The site on this thioesterase domain-containing protein poses a mixed chemical problem. Hydrophobic side chains from a strand and a helix lie beside charged residues and loops with exposed backbone, so a binder has to cover the greasy surface while leaving the polar groups satisfied. Structures and binding outcomes here are all computed, and none is measured at the bench.

The target sequence is: MQGGMARSLGVRLISLTKKKVVAEMPIKPMHLNRAGRVNGGAIMAFADAVGAAGAVFNLPPGHRSGTIESKSNFFAAGKGPVLKAVSIPLHIGRTTSVWQTTIKNVDGGVAAIVTQTQIVIPAKSPGR

The starting nanobody is: EVQLVESGGGLVQAGGSLRLSCVASGIILGDGKMAWYRQPPGNERDWVATILWGFGDYADSVKGRFTVSRDNAKNTLYLQMNSLEPEDTATYYCWDYSHEIWGQGTLVTVSS

Computed backbone of the complex, before any changes:
């Protein structure tokens, strides 16, 4: 329910600070396309969860965030046994934040880079 | 239906400790953002602490004294309050960001 996609994918947050998010996604058969490579959609969902965690962690009290834009560039096939993600903020402002998430294979090769923009808006309640 | 129920409040001497619980029913809390707020008598609700996954953030007035945590197996959010002072006297509420619901509140009174 909460974080349902990230939980279903098996995403593990390793560390979460205001300036850096580190996560892993162990690869399971559900992540693979017909060619036996990690599905690009799974990588996008992994990156989204990681960048969103950074954005939400940086929210002022009484605010929430939502994704305005997310762009993925894929450089190499994702493969097992685990994908590693590091997300850093490129911008943290009053009304937006921008997060860049780099997804790597265990050999250190970059599988993808994802940049996402999060809007910062007041929460419906408690209204502060 | 979906409910958050706080407990663990009471009367405590300054310098003492209390642990508040917020039990959820009708939903699974998971790793989502949740917060503790407090309302001192005659005042507005003030933010106290937030948890996202297992990582907490705190208001300056409580940092180092309060710790937010959760136990997913018990579907429960906690607030450990140490070194309590009279200024911490308030009704404490938990808030679930995803469902936008409040708990009913639990009163904490810190005597000098």
């Amino acid at each position: 329910m909460q974080g349902g996609m990230a939980r279903s994918l098996g995403v593990r947050l390793i560390s979460l600070t205001k300036k850096k998010v580190v996560a892993e996604m162990p690869i399971k058969p559900m992540h693979l396309n017909r060619a036996g490579r990690v599905n690009g959609g799974a990588i996008m969902a992994f990156a989204d969860a990681v960048g969103a965690a950074g954005a939400v962690f940086n929210l002022p009290p009484g605010h929430r965030s939502g994704t305005i834009e997310s762009k993925s560039n894929f450089f190499a096939a994702g493969k097992g046994p685990v994908l590693k993600a590091v997300s850093i903020p490129l911008h943290i402002g009053r009304t937006t934040s921008v997060w860049q998430t780099t997804i790597k294979n265990v050999d250190g090769g970059v599988a993808a880079i994802v940049t996402q923009t999060q809007i910062v808006i007041p929460a419906k309640s408690p209204g502060r | 239906e979906v409910q958050l129920v706080e407990s663990g409040g009471g009367l405590v001497q300054a310098g003492g400790s209390l642990r508040l619980s917020c039990v959820a029913s009708g939903i699974i809390l998971g790793d989502g953002k949740m917060a503790w707020y407090r309302q001192p008598p005659g005042n507005e609700r003030d933010w106290v602490a937030t948890i996202l996954w297992g990582f907490g953030d705190y208001a300056d007035s409580v940092k180092g004294r309060f710790t937010v945590s959760r136990d997913n197996a018990k579907n429960t959010l906690y607030l450990q309050m140490n070194s309590l002072e009279p200024e911490d006297t308030a009704t404490y509420y938990c808030w679930d960001y995803s469902h936008e619901i409040w708990g009913q509140g639990t009163l904490v009174t810190v005597s000098s």

Numbering is sequential along each chain and follows no antibody scheme. Initially, the binder's CDR2 lies against the strand and helix, while CDR3 reaches target His63 and the C-terminal loop. Each candidate is built on the current lead, at first the starting design, and replaces it only if predicted to bind better.

The first candidate carries E100S in CDR3, where the binder's Glu100 rests against target Lys124. One would expect this variant to bind about as tightly as the current lead, so it is not kept. Serine touches the same lysine, which suggests that the glutamate's charge earns little there.

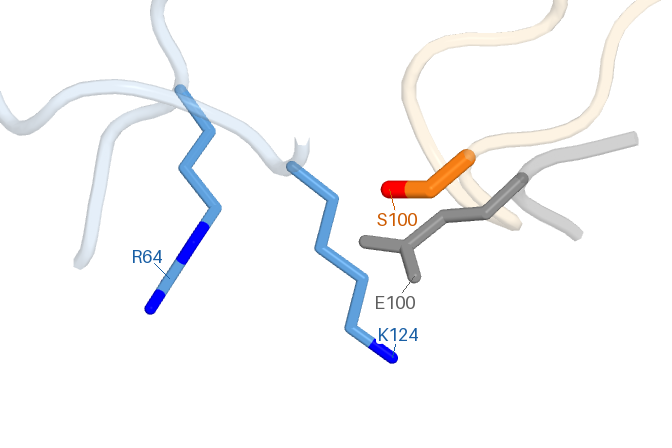
E100S beside target Arg64 and Lys124, with the old side chain gray, the new one orange and target residues blue. Throughout, dashed lines are the polar contacts of just the one model drawn; the text goes by what most predictions agree on, which may be fewer bonds.

Next come I27L, F55S and Y97G. The binder's Ile27, in CDR1, has no lasting contact, Phe55 in CDR2 covers target Leu13, Ser15 and Leu16, and Tyr97 in CDR3 meets target His63. With these mutations, predicted binding gets far worse. No reliable placement emerges. Losing the aromatic rings is a plausible cause, though the mutations cannot be judged separately.

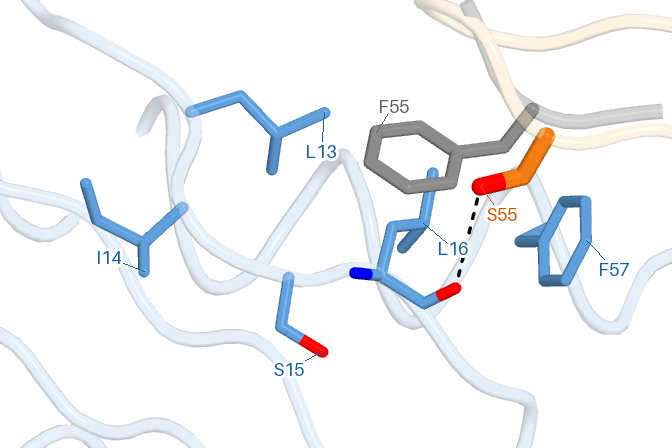
F55S with target Leu13 through Leu16 and Phe57.

L52R alters the CDR2 leucine that sits among target Leu16, Ala53, Val56 and Phe57. Modelled binding is far weaker than that of the current lead. The complex is too uncertain to read contacts from, but a long, charged side chain probably suits this hydrophobic patch poorly.

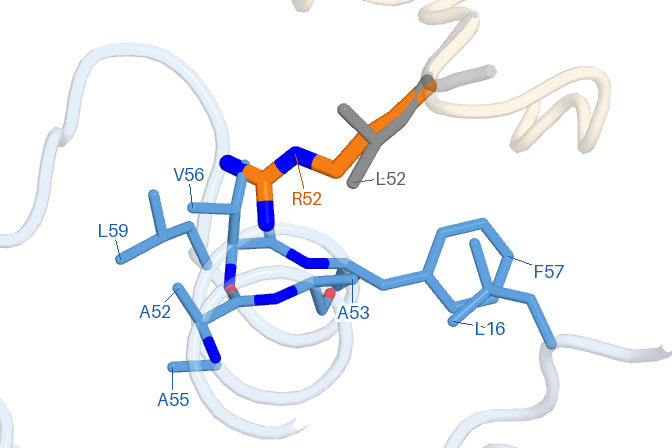
L52R laid onto the earlier pose, among target Leu16, Ala53, Val56 and Phe57.

G30R adds a side chain in CDR1, where the binder's Gly30 only grazes target Arg7. Following this mutation, the target is predicted to be bound about as well as before, and the current lead stands. The new arginine lies against Arg7, so any added packing may be offset by repulsion between like charges.

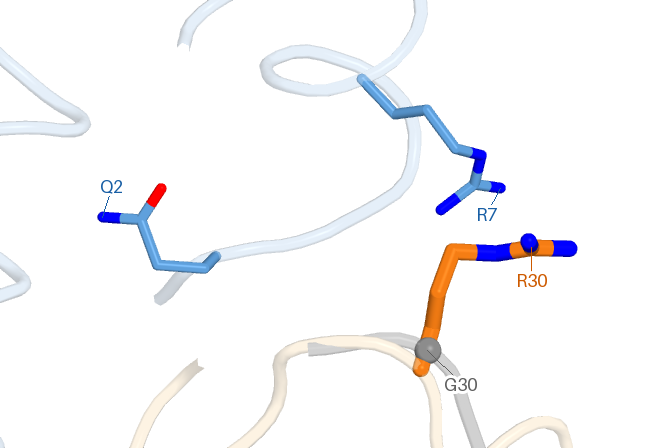
G30R near target Gln2 and Arg7.

F55L changes only the binder's ring over target Leu13, Ser15 and Leu16. One would expect this candidate to bind far more weakly than the current lead. It finds no dependable pose. Since leucine is also hydrophobic, the strand seems to call for something more specific, perhaps phenylalanine's broad, flat face.

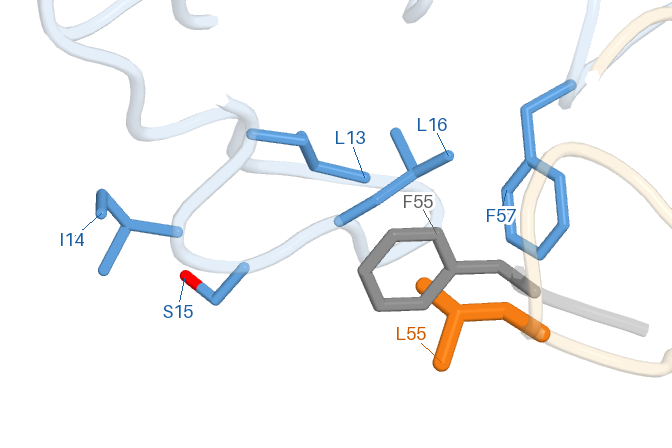
F55L with target Leu13 through Leu16 and Phe57.

W53M, D57V and S98N arrive together. In the binder's CDR2, Trp53 touches target Leu13 and Asp57 forms a salt bridge with target Lys18, while Ser98 in CDR3 has no regular partner. For this combination, predicted binding gets worse. The binder's placement becomes uncertain. Removing the ring or the salt bridge could be responsible, but neither is tested alone here.

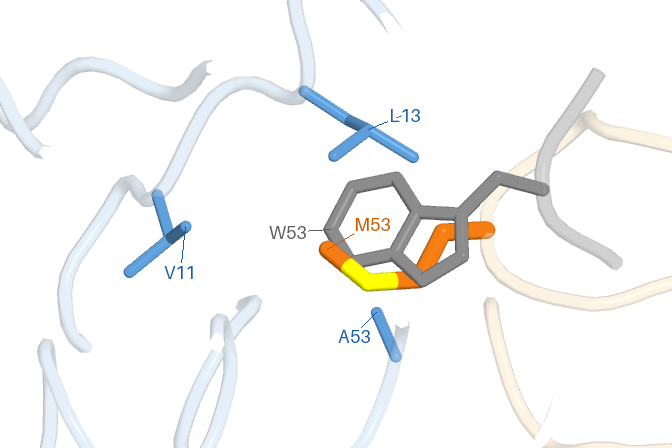
W53M near target Val11, Leu13 and Ala53.

E100Q turns the binder's glutamate beside target Lys124 into a neutral amide. Computed binding is far better than that of the starting design, and this becomes the current lead. The binder shifts, with Gln100 hydrogen bonding to the backbone of target Gly62 and His63 and lying against Gly62 and Ala123. An amide can donate hydrogen bonds where a carboxylate cannot, and serine is presumably too short to do the same job.

The shift is felt across the interface. The binder's Lys33, in CDR1, gains packing and a backbone hydrogen bond with target Phe57, and its framework Trp47 moves from target Pro61 to Lys18. Its Asp31 gives up a salt bridge to target Arg7, and its Leu52 leaves target Ala53.

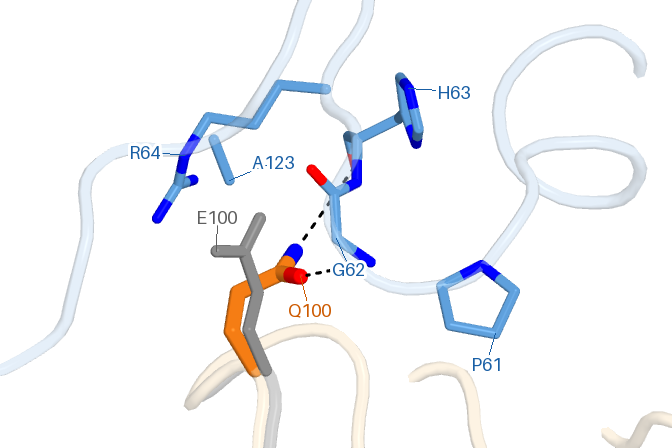
E100Q with target Pro61 through Arg64 and Ala123, the old binder laid onto the new pose.

F55H replaces the binder's phenylalanine, which now spans target Leu13 through Leu16. Following this mutation, the target is expected to be bound far less well than by the current lead. Histidine keeps most of the strand contacts but misses Ile14, while the binder's Leu52 regains target Ala53. A smaller, more polar ring probably covers this surface less effectively.

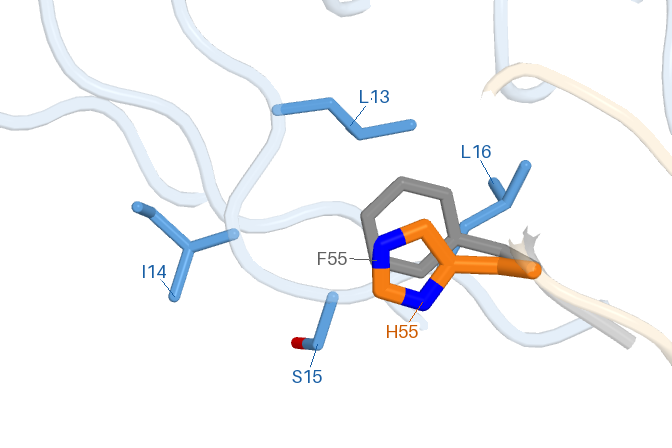
F55H against target Leu13, Ile14, Ser15 and Leu16.

F55W puts a larger ring in place of that same phenylalanine on the target strand. One would expect far weaker binding from this variant. It has no trustworthy pose, so crowding is only a guess, but evidently being aromatic is not enough.

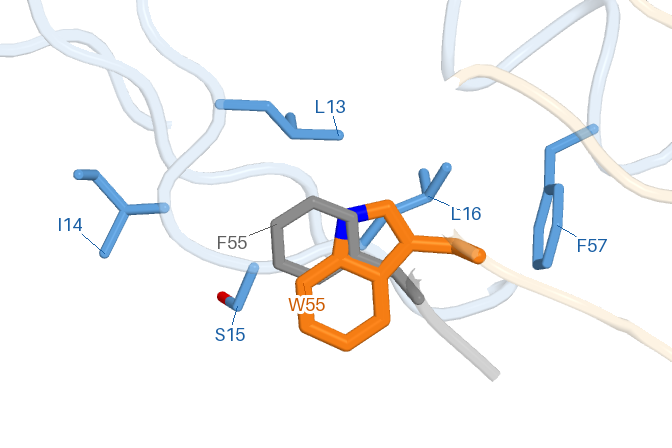
F55W with target Leu13 through Leu16 and Phe57.

D57A trims the binder's Asp57, which now touches target Thr17 and Phe57 and hydrogen bonds to the Lys18 backbone. Here predicted binding gets better, and the mutation joins E100Q in the current lead. Alanine retains only the Phe57 contact. The binder's Trp47 moves from target Lys18 to Phe57, its Leu52 trades Phe57 for Ala53, its Trp53 gains target Ala6, and its Lys33 stops packing against Phe57. This repacking may outweigh the lost hydrogen bond.

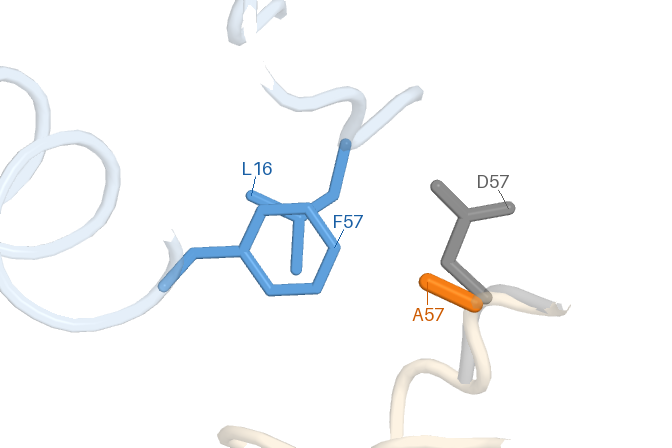
D57A with target Leu16 and Phe57, the old binder laid onto the new pose.

S98G removes a CDR3 side chain that has no persistent contact with the target. Modelled binding is worse than that of the current lead. Glycine makes no lasting contact either. The binder's Lys33 and Trp53 pick up target Phe57 and Met1 respectively, but its Tyr97 loses a hydrogen bond to the backbone of target Ser65, perhaps because glycine loosens the loop.

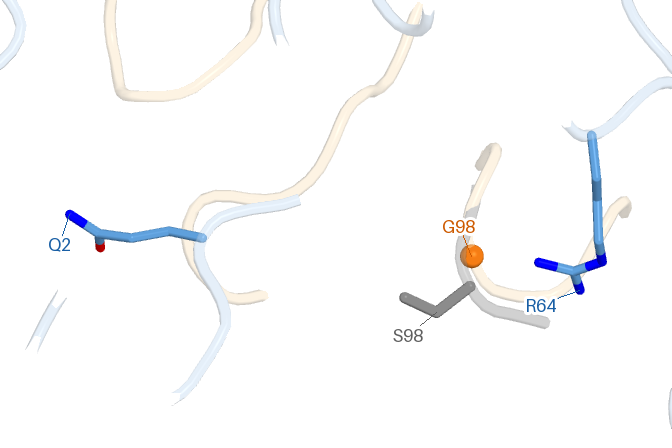
S98G with target Gln2 and Arg64.

G56A adds a methyl group to a CDR2 glycine with no steady partner on the target. After this change, the target is predicted to be bound far less well. Alanine just brushes target Phe57, and the binder's Trp47 loses its contact with that ring. The methyl may disturb local packing, though the contacts hardly explain so large an effect.

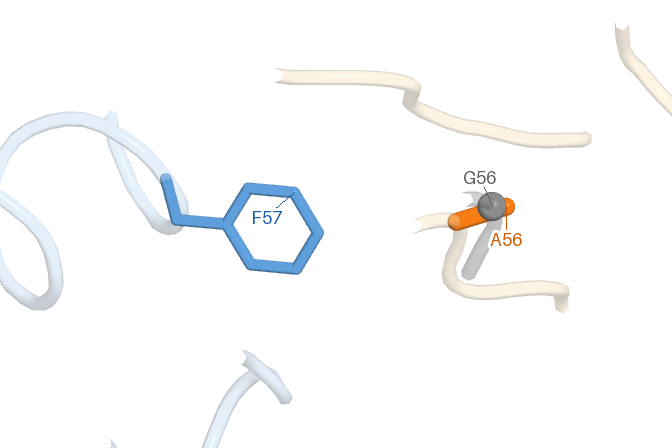
G56A beside target Phe57, the old binder laid onto the new pose.

Q100M replaces the binder's amide, bonded to the backbone of target Gly62 and His63, with a thioether of similar reach. One would expect this candidate to bind far more weakly than the current lead. Methionine lies against target Gly62, His63, Arg64 and Ala123 without those hydrogen bonds. The pose shifts, and the binder's Trp53, Trp95 and Tyr97 each lose some packing. Glutamine's value therefore seems to lie in its polar tip.

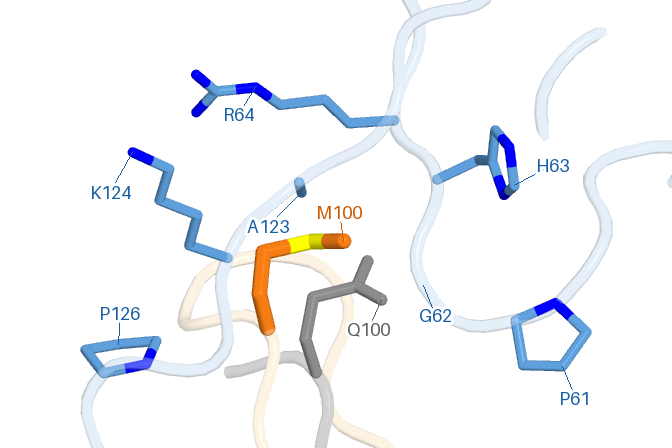
Q100M among target Pro61 through Arg64, Ala123, Lys124 and Pro126.

H99F changes a CDR3 histidine that only skims target Pro126. When it comes to this mutation, computed binding gets worse. Phenylalanine skims the same proline, and the contacts offer no explanation.

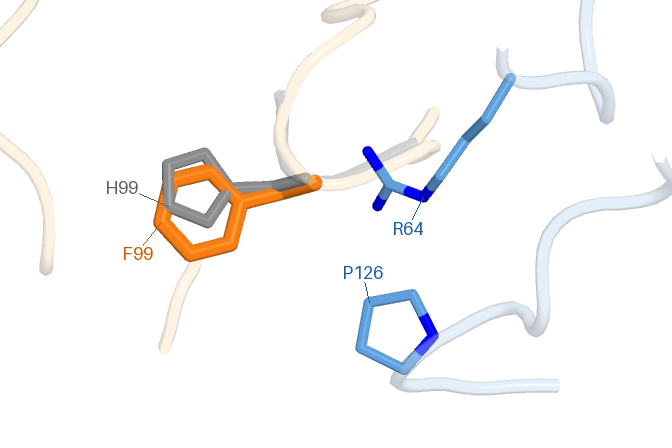
H99F near target Arg64 and Pro126.

W53Y, G56A and A57D all fall in CDR2. The binder's Trp53 touches target Ala6, Val11, Leu13, Ala49 and Ala53, its Gly56 has no stable contact, and its Ala57 meets target Phe57. Predicted binding is better than that of the current lead, so all three are carried forward.

Tyr53 keeps target Leu13 and reaches Met1 and Gln2, while Ala56 grazes target Leu16 and Phe57. The restored Asp57 recovers target Thr17 and the Lys18 backbone bond. The binder's Lys33 and Leu52 regain target Phe57, and its Trp47 returns to Lys18, although its Tyr97 loses the bond to target Ser65. Alone, G56A is unfavorable and A57D undoes a gain, so the effects probably depend on one another, and no single mutation can take the credit.

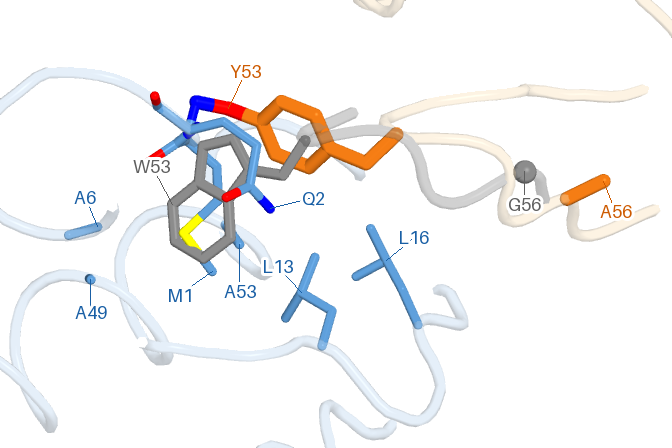
W53Y and G56A with target Met1, Gln2, Ala6, Leu13, Leu16, Ala49 and Ala53.

K33Y replaces the CDR1 lysine that lies along target Val56 and Phe57 and hydrogen bonds to their backbone and that of Leu59. Following this mutation, the target is expected to be bound far less well. Tyrosine preserves the packing but bonds only to Leu59, while the binder's Gln100 gains target Pro126. Lysine's ammonium group can probably serve the carbonyls at the helix end in a way that a hydroxyl cannot.

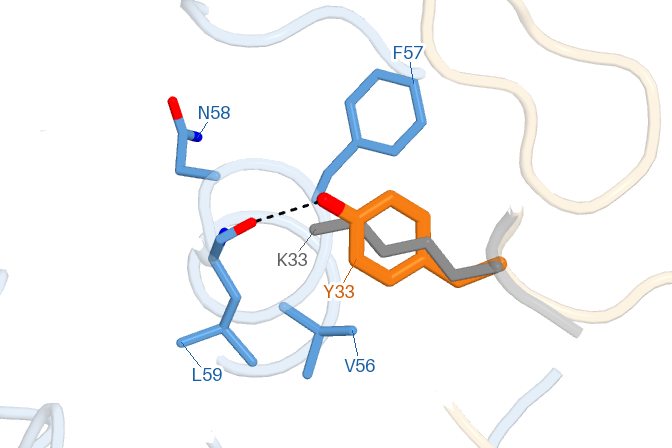
K33Y beside target Val56, Phe57, Asn58 and Leu59.

L52S, Y53D and Y97S make up the next candidate. The binder's Leu52 contacts target Leu16 and Phe57, its Tyr53 meets target Met1, Gln2 and Leu13, and its Tyr97 rests on target Val56, Leu59 and Arg64. One would expect far weaker binding than with the current lead. No convincing complex forms, plausibly because small polar groups replace so much packing surface at once.

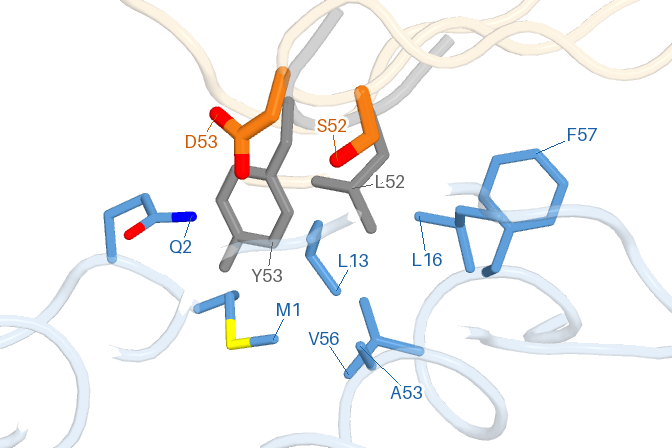
Y53D and L52S laid onto the earlier pose, with target residues including Met1, Leu13, Leu16 and Phe57.

L52F enlarges the binder's leucine against target Leu16 and Phe57. In this case, modelled binding gets worse. The ring keeps both partners and adds target Val56, and the binder's Asp31 reaches target Gln2. The added contacts do not explain the decline, though leucine's shape may simply fit better.

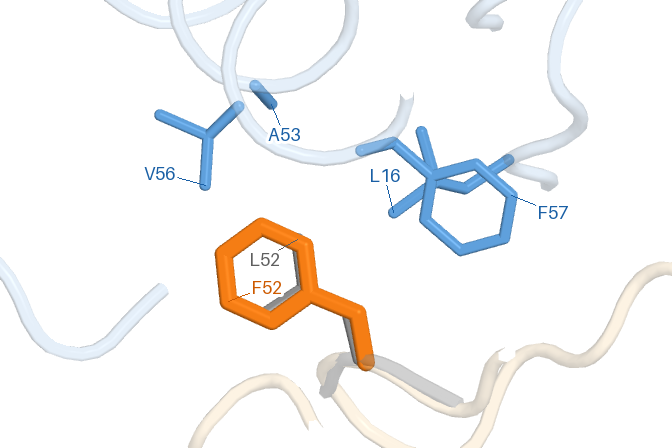
L52F among target Leu16, Ala53, Val56 and Phe57.

D57F replaces the binder's aspartate, which touches target Thr17 and Phe57 and bonds to the Lys18 backbone. Predicted binding is far worse than that of the current lead. The ring keeps the packing without the hydrogen bond, while the binder's Phe55 loses target Ile14 and its Gln100 lets go of target Gly62. Alanine also lacks that bond yet helps in an earlier background, so bulk may be the problem.

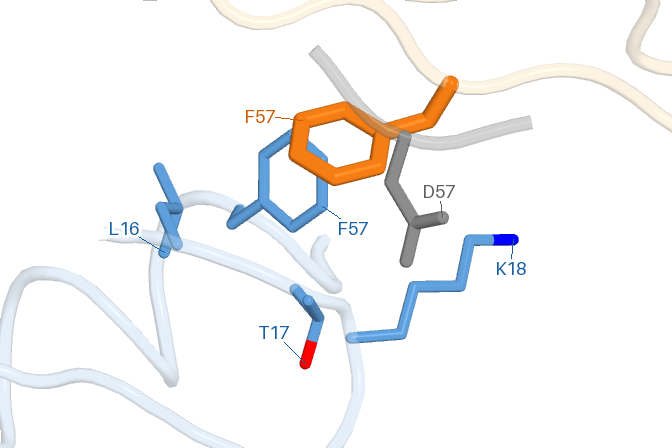
D57F with target Leu16, Thr17, Lys18 and Phe57.

The best design overall carries W53Y, G56A and E100Q, with Asp57 as at the start. Its interface is confidently modelled, and it is predicted to bind far better than the starting nanobody.

Its sequence is: EVQLVESGGGLVQAGGSLRLSCVASGIILGDGKMAWYRQPPGNERDWVATILYGFADYADSVKGRFTVSRDNAKNTLYLQMNSLEPEDTATYYCWDYSHQIWGQGTLVTVSS

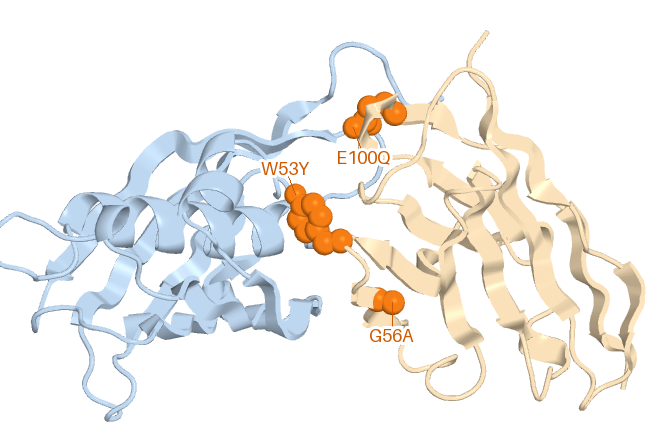
The final complex, with the target pale blue, the binder pale orange and side chains that differ from the start as orange spheres.

The predictions favor a binder that combines closely fitted hydrophobic packing with hydrogen bonds to the target's backbone. For packing, they favor phenylalanine at binder position 55 along the target's Leu13 to Leu16 strand, and leucine at 52 against target Leu16 and Phe57. For hydrogen bonds, they favor lysine at binder position 33 by the helix end, and glutamine at 100 beside target Gly62 and His63.

The binder's Tyr53 and Tyr97 extend the packing, though neither position is changed alone, and its Tyr37, Trp95 and Trp102 gather on target Pro61 untested. Binder positions 56 and 57 appear to want small residues chosen together with position 53: glycine and alanine alongside tryptophan, or alanine and aspartate alongside tyrosine. The changes to avoid in the binder are charge or extra bulk at 52, any of the tested substitutes at 55, a large ring at 57, glycine at 98, phenylalanine at 99, and swaps at 33 or 100 that keep the packing but give up backbone hydrogen bonds.